The target is bacteriophage lambda head decoration protein D: MAAMSDYLENALLNATLRGQAWVAPATVYLALYTADPTDAKTGTEVSGGAYVRQTITFNAPANGVAVSSADVLFPIASASWGTVTHIGILDAATEGNLLYHGALTNTKTIASADQLKIAAGDVSITLA

The starting design is a 120-residue nanobody: QVQLQESGGGLVQAGGSLRLSCAASGSFYSILYMGWYRQAPGKQRELVAHSDSGGSTDYADSVKGRFTISRDNAKNTVYLQMNSLKPEDTAVYYCNAWEYFDDRPGENYWGQGTQVTVSS

Predicted starting complex, target first:
């Protein structure tokens, strides 16, 4: 289950209710976390070991649901990334704003020389 | 799109040295990472050495102090200098490259491998 961040909630409320334009990011990125990023972007993102966020693309939404449209392959870990418990969707390759976050159905421990793939359709964002 | 060609493998006596090289060719945007991996019969592939485009390196504990990775970004070539070789270093050595893109997920490429055999 994915949740919208505080940043995005406020941005959308400002845009829809207060006439304040919000500029959609051209590219969004999948990030991996070893502790829940939370709505306030306070979790622990993987770092080091050749980890970098990866771009992610989505199909057009239907009934408030958007699903990832292609596989996302991360670099081979050059050192342990730890146990990934959560993901985040962000608007930049580094730093940036958290848009959505959620727990993995099954956590993944990524040791040196392991490679993580997130298959098309495995990331689903629902707005109810 | 990216082809990787390893060279420099062969048979060497324990205590000897070899230098592997791997050149990337073809059509590519940016190669962020290059590295060496090895696989002995019946064992899982393991990282040997890793280099980013800025010169940062990582090594497996078993090769630290004996192996040195270096990279020539202008030639898109990575090298592995292997000194003080031991029989347990015997394996097929594979070159790997990671292609970075700013608008889609990155991609992974592997060479065909080169055999290194260390006799006692």
């Amino acid at each position: 289950m994915a949740a919208m961040s505080d940043y995005l909630e406020n941005a959308l409320l400002n845009a829809t209710l207060r006439g304040q334009a919000w500029v959609a990011p051209a590219t969004v990125y999948l990030a991996l976390y070893t502790a829940d990023p939370t709505d306030a972007k306070t979790g622990t993102e993987v770092s080091g070991g050749a980890y970098v966020r990866q771009t992610i693309t989505f199909n057009a939404p239907a009934n408030g649901v958007a699903v990832s449209s292609a596989d996302v392959l991360f670099p081979i870990a050059s050192a342990s990334w730890g146990t990934v418990t959560h993901i985040g969707i962000l608007d930049a390759a580094t730093e940036g704003n958290l848009l959505y976050h959620g727990a993995l159905t099954n956590t993944k421990t990524i040791a040196s020389a392991d490679q993580l793939k997130i298959a098309a359709g495995d990331v689903s964002i629902t707005l109810a | 799109q990216v082809q990787l060609q390893e060279s420099g493998g062969g048979l060497v006596q324990a205590g000897g040295s070899l230098r592997l090289s791997c050149a990337a060719s073809g059509s590519f945007y940016s190669i962020l990472y290059m590295g060496w991996y090895r696989q002995a019969p019946g064992k899982q592939r393991e990282l040997v050495a890793h280099s980013d485009s800025g010169g940062s390196t990582d090594y497996a504990d078993s090769v630290k102090g004996r192996f040195t990775i270096s990279r020539d970004n202008a030639k898109n070539t990575v090298y592995l200098q292997m000194n003080s070789l031991k029989p347990e270093d015997t394996a097929v050595y594979y070159c790997n490259a990671w292609e970075y893109f700013d608008d889609r997920p990155g991609e992974n490429y592997w060479g065909q491998g080169t055999q290194v055999t260390v006799s006692s």

Numbering runs sequentially along each chain, not by an antibody scheme. All structures and binding outcomes here are computed by a structure prediction model, not measured.

The binder's CDR3 lies along target residues V72 to P75, with W98 against Q54, L73, F74 and P75, while the backbone of binder R104 and G106 hydrogen-bonds to target T55 and Q54. Binder Y33 covers target A50 and P75, and framework Y37 and W110 meet target I76. Binder L47, H50 and D58 gather around target S78.

## Trial 1: N108->D

Binder N108, in CDR3, only grazes target L73, I76 and Q115. With aspartate there, predicted affinity decreases, and the model cannot place the binder reliably. A charge may be costly beside these uncharged, partly hydrophobic neighbors.

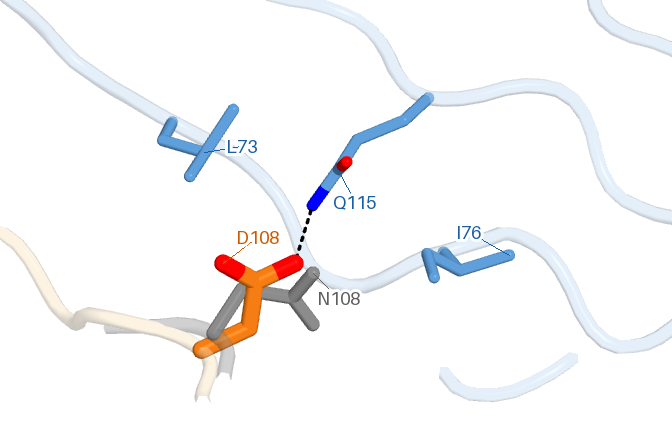
N108->D near target L73, I76 and Q115, with the old side chain gray, the new one orange and target residues blue. The close-ups each come from a single predicted structure, whose polar contacts are dashed; the text follows the consensus of the predictions, so the two can differ.

## Trial 2: D58->Y

In CDR2, D58 rests against target S78 and hydrogen-bonds to it. Tyrosine decreases predicted affinity and leaves the binding mode uncertain. A bulky ring probably cannot reproduce the short carboxylate's fit to the serine hydroxyl.

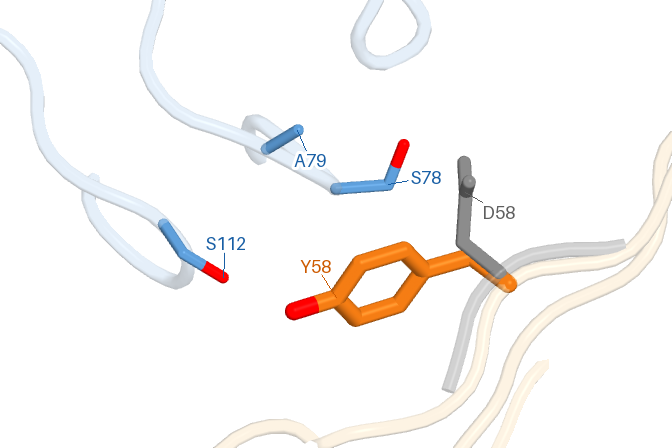
D58->Y beside target S78, A79 and S112.

## Trial 3: Y33->L, N96->Y, D102->L

Y33, in CDR1, touches target A50 and P75 and hydrogen-bonds to the A50 backbone. In CDR3, N96 brushes target I76, and D102 brushes target T27, Y29 and T55. Predicted affinity decreases for the combination, and no dependable placement emerges. Losing the ring at 33 may matter, but the effects cannot be separated.

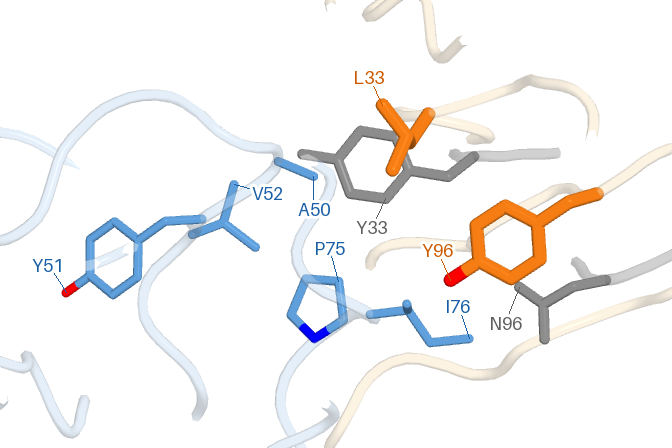
Y33->L and N96->Y near target A50, P75 and I76.

## Trial 4: R104->K

Binder R104 hydrogen-bonds to target T55 through its backbone. Although lysine keeps the charge, predicted affinity decreases and the pose becomes doubtful. Lysine offers the same backbone, so the contacts do not explain this.

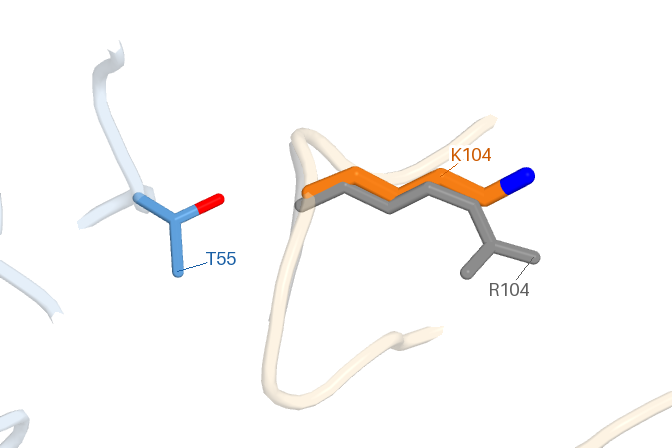
R104->K beside target T55.

## Trial 5: H50->L

The binder's H50, in CDR2, lies against target S78. The leucine variant shows decreased predicted affinity, with no settled position. A purely hydrophobic side chain may be a poor neighbor for the serine hydroxyl.

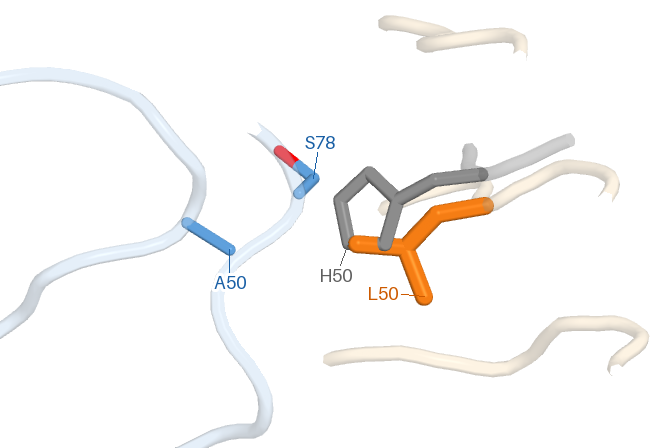
Binder H50->L near target A50 and S78.

## Trial 6: Y33->I

This substitution replaces only the tyrosine covering target A50 and P75. Predicted affinity decreases, and the docking is unreliable. Branched isoleucine probably cannot match a flat aromatic face against proline.

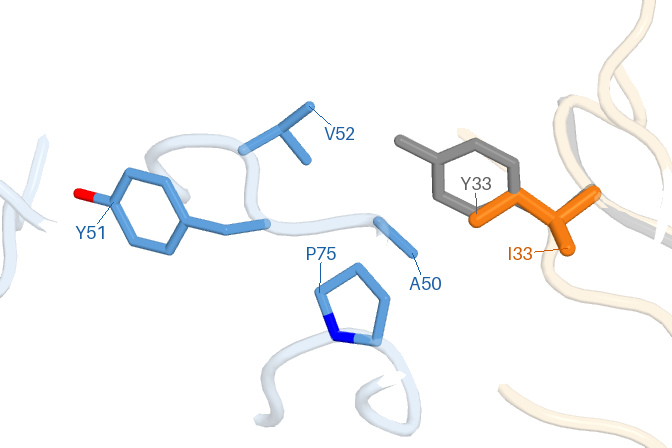
Y33->I near target A50, V52 and P75.

## Trial 7: W98->Y, N108->F

W98 spans target Q54, L73, F74 and P75, while N108 sits loosely by target L73, I76 and Q115. Together the substitutions decrease predicted affinity, leaving the arrangement unresolved. Tyrosine may cover the patch less well, or phenylalanine may crowd its edge.

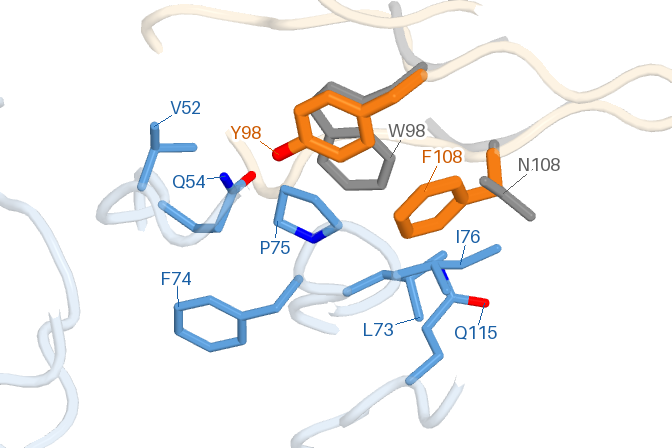
W98->Y and N108->F near target L73, F74, P75 and I76.

## Trial 8: D58->E, P105->H, G106->I

D58 bonds to target S78, P105 touches target V72, and the G106 backbone bonds to target Q54. The result is a decrease in predicted affinity, without a trustworthy pose. Replacing proline and glycine could reshape CDR3, though the longer acid at 58 may also contribute.

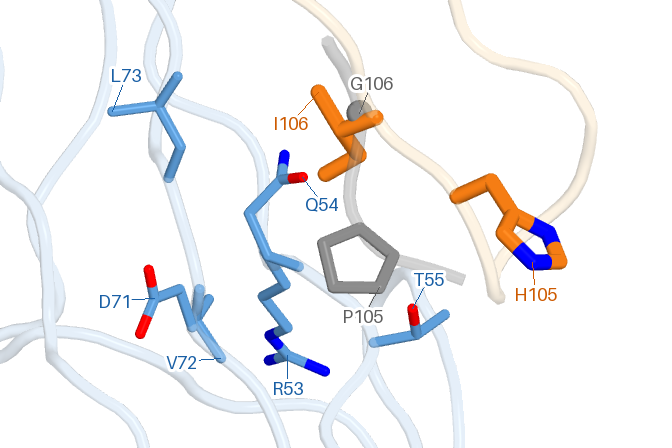
P105->H and G106->I near target Q54, T55 and V72.

## Trial 9: Y33->R, D58->S, D103->Q

Y33 and D58 hydrogen-bond to target A50 and S78 respectively, while D103 in CDR3 skims target T55. Predicted affinity decreases, and the binder's location is unclear. Arginine may suit the nonpolar patch poorly and serine may fall short of target S78, but neither is tested alone.

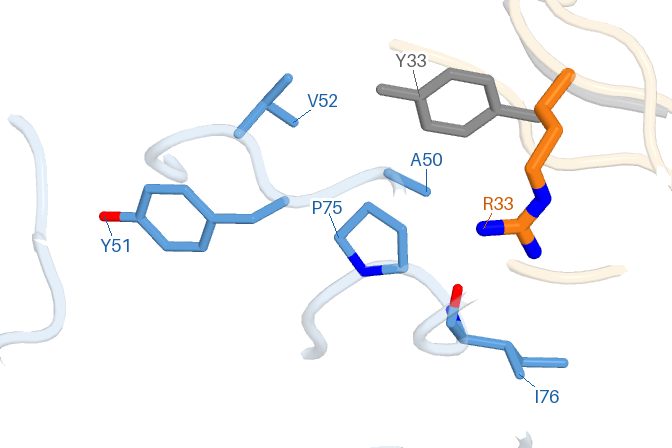
Y33->R near target A50, V52 and P75.

## Trial 10: Y33->K

Lysine takes the place of the ring over target A50 and P75. This decreases predicted affinity, with no convincing complex. A flexible, charged chain likely makes a poor cover for alanine and proline.

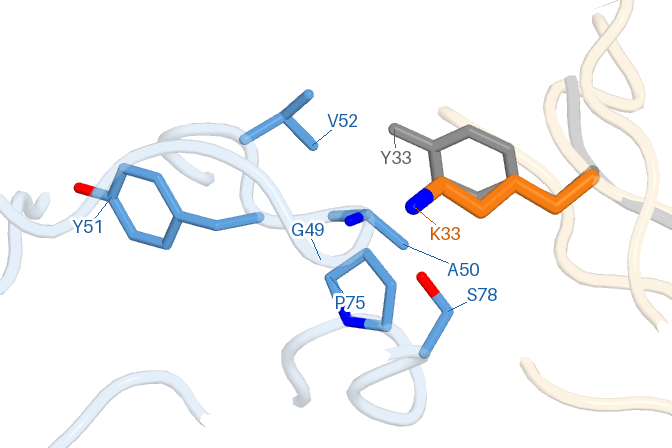
Y33->K near target A50, V52 and P75.

## Trial 11: N96->T

Binder N96 has only a glancing contact with target I76. With threonine, predicted affinity decreases and the orientation is uncertain. So faint a contact does not account for the loss, and the starting sequence remains the working design.

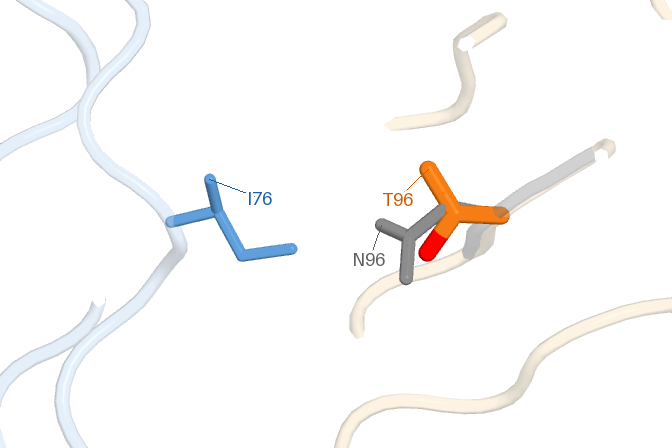
N96->T beside target I76.

## Trial 12: W98->F, Y100->N

W98 lies on target Q54, L73, F74 and P75, whereas Y100, also in CDR3, has no consistent target contact. Predicted affinity increases, and both substitutions enter the working design.

F98 keeps target Q54, F74 and P75 but loses L73, and N100 just reaches target Q54. Binder Y37 gains target A113, binder H50 gains target A50, and the D102 backbone bonds to target T27. These scattered gains suggest a small reseating, without showing which substitution causes it.

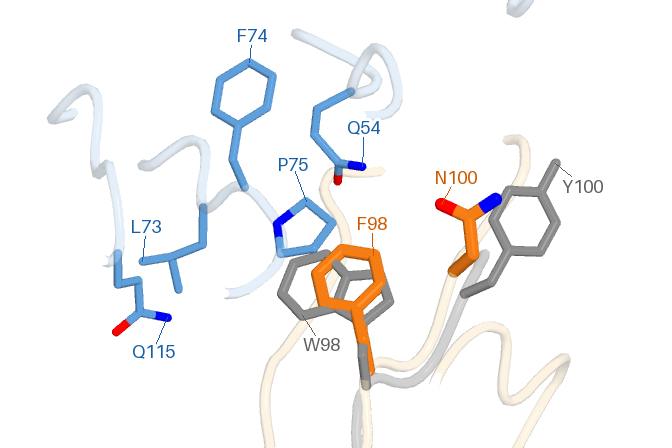
W98->F and Y100->N near target Q54, L73, F74 and P75.

## Trial 13: F98->W

F98 touches target Q54, F74 and P75. Restoring tryptophan while keeping N100 increases predicted affinity, and this becomes the working design.

W98 covers target L73, F74 and P75. Binder N100 now hydrogen-bonds to target Q54, and N108 to target Q115. The D102 backbone switches from target T27 to Y29, and the new contacts with target A113 and A50 disappear. The larger ring probably fills the patch better. Only Y100->N now differs from the start, so it earns credit for the net gain, perhaps because a small amide suits the neighboring glutamine.

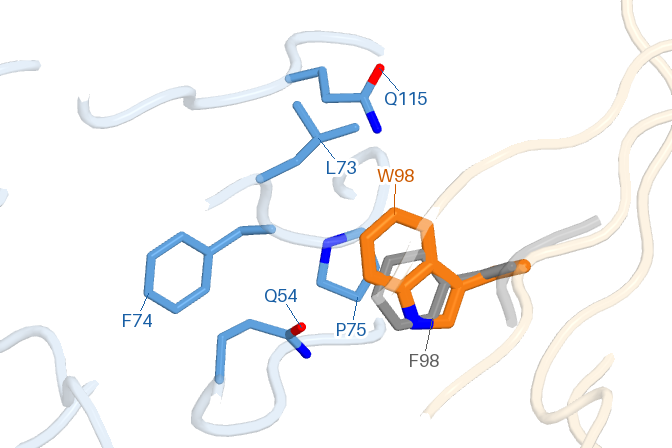
F98->W near target Q54, L73, F74 and P75.

## Trial 14: D58->L, D102->A

D58 bonds to target S78, and the D102 backbone to target Y29. Predicted affinity decreases sharply, and the model finds no reliable fit. Leucine cannot hydrogen-bond to the serine, a plausible cause, although alanine might also disturb CDR3.

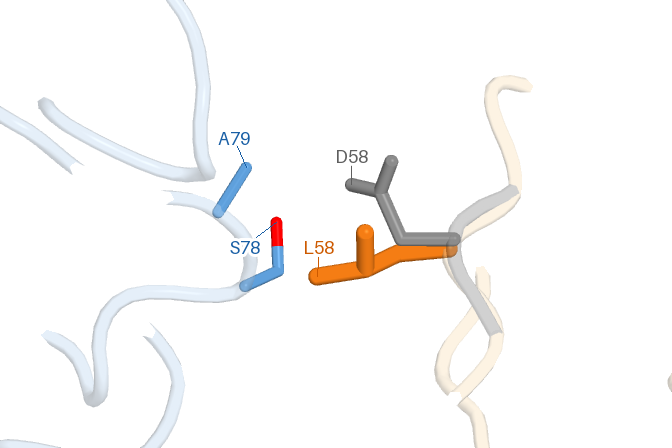
D58->L beside target S78 and A79.

## Trial 15: W98->L, F101->A, D103->G

W98 covers target L73, F74 and P75. Further along CDR3, F101 grazes target T55, and D103 grazes target T27 and T55. A large decrease in predicted affinity follows, with the pose undetermined. Shrinking all three side chains may both uncover the hydrophobic patch and loosen the loop.

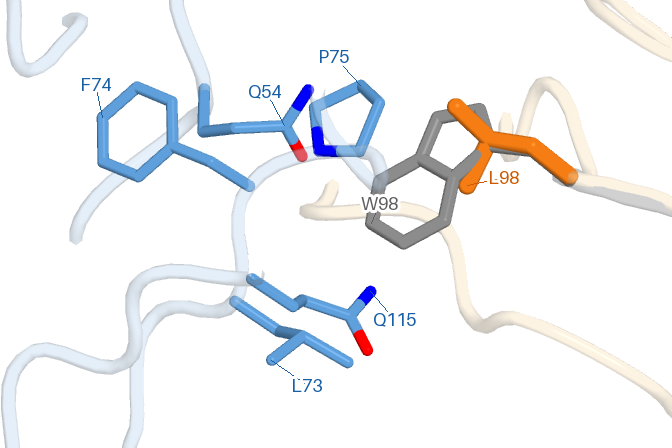
W98->L near target L73, F74 and P75.

## Trial 16: Y33->F, H50->N, N108->L

Y33 touches target A50 and P75 and bonds to the A50 backbone. Binder H50 meets target S78, and N108 bonds to target Q115. For this set, predicted affinity increases, and all three join the working design.

F33 gives up the hydrogen bond but adds target V52, and N50 stays against target S78. L108 trades its bond for contact with target I76, while binder P105 leaves target V72. Better hydrophobic contact may outweigh the lost bonds, though this trial cannot apportion the credit.

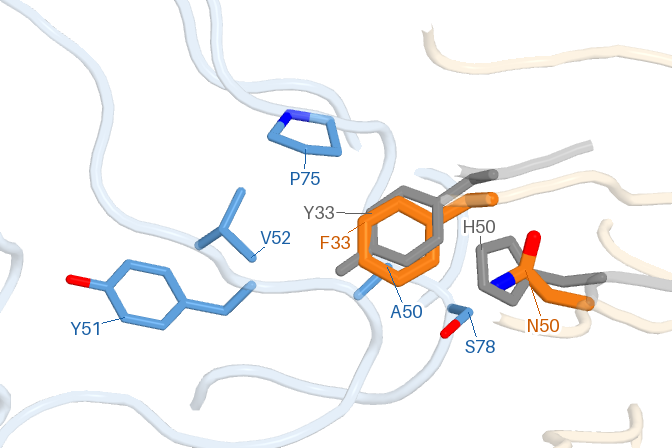
Binder Y33->F and H50->N near target A50, V52, P75 and S78.

## Trial 17: F33->Y

F33 sits on target A50, V52 and P75. Putting the hydroxyl back decreases predicted affinity, so phenylalanine stays. Y33 regains its bond to the target A50 backbone but loses V52. In this background, covering nonpolar surface appears to be worth more than that hydrogen bond.

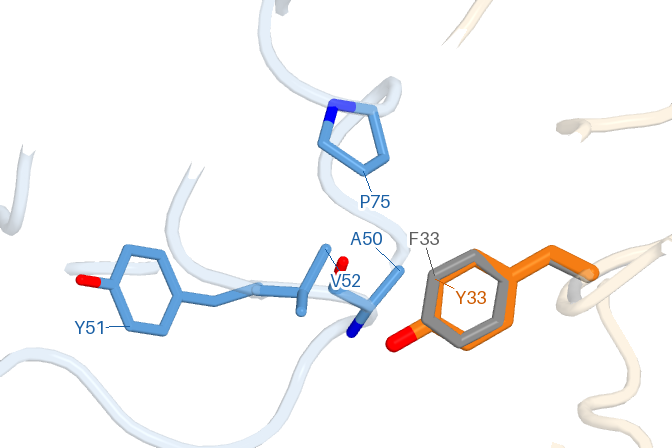
F33->Y near target A50, V52 and P75.

## The final design

The best design comes from trial 16 and carries Y33->F, H50->N, Y100->N and N108->L: QVQLQESGGGLVQAGGSLRLSCAASGSFYSILFMGWYRQAPGKQRELVANSDSGGSTDYADSVKGRFTISRDNAKNTVYLQMNSLKPEDTAVYYCNAWENFDDRPGELYWGQGTQVTVSS

Its predicted affinity is far higher than the starting design's, though the modelled interface is only moderately confident.

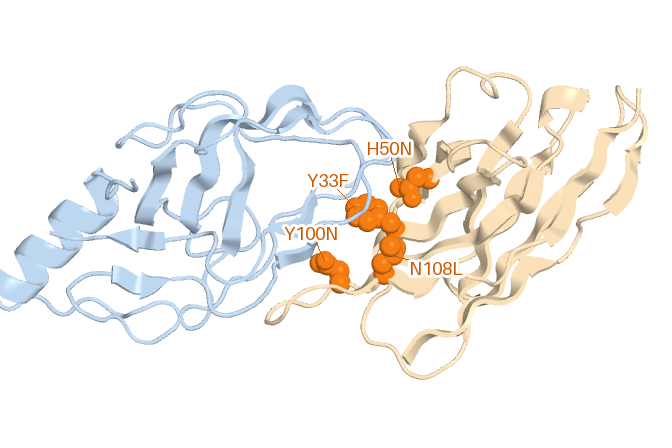
The final complex, with the target pale blue, the binder pale orange and side chains that differ from the start as orange spheres.

## What this target wants

The predictions favor aromatic cover on both sides of target P75. At binder 33, phenylalanine over target A50, V52 and P75 beats tyrosine, with binder L32 also touching V52. Aliphatic or positively charged residues at 33 appear only in poorer variants. At binder 98, tryptophan over target L73, F74 and P75 beats phenylalanine.

Target I76 takes hydrophobic neighbors: binder Y37, W110 and L108, although leucine's own contribution is not isolated. Aspartate at 108 is disfavored. Around target S78, the predictions favor keeping binder D58, next to L47 and a polar residue at 50, and avoiding tyrosine at 58 or leucine at 50.

In CDR3, asparagine is preferred to tyrosine at 100. The backbone of binder D102, R104 and G106 bonds to target Y29, T55 and Q54 respectively. The predictions favor leaving these residues and N96 alone, since even R104->K and N96->T decrease predicted affinity.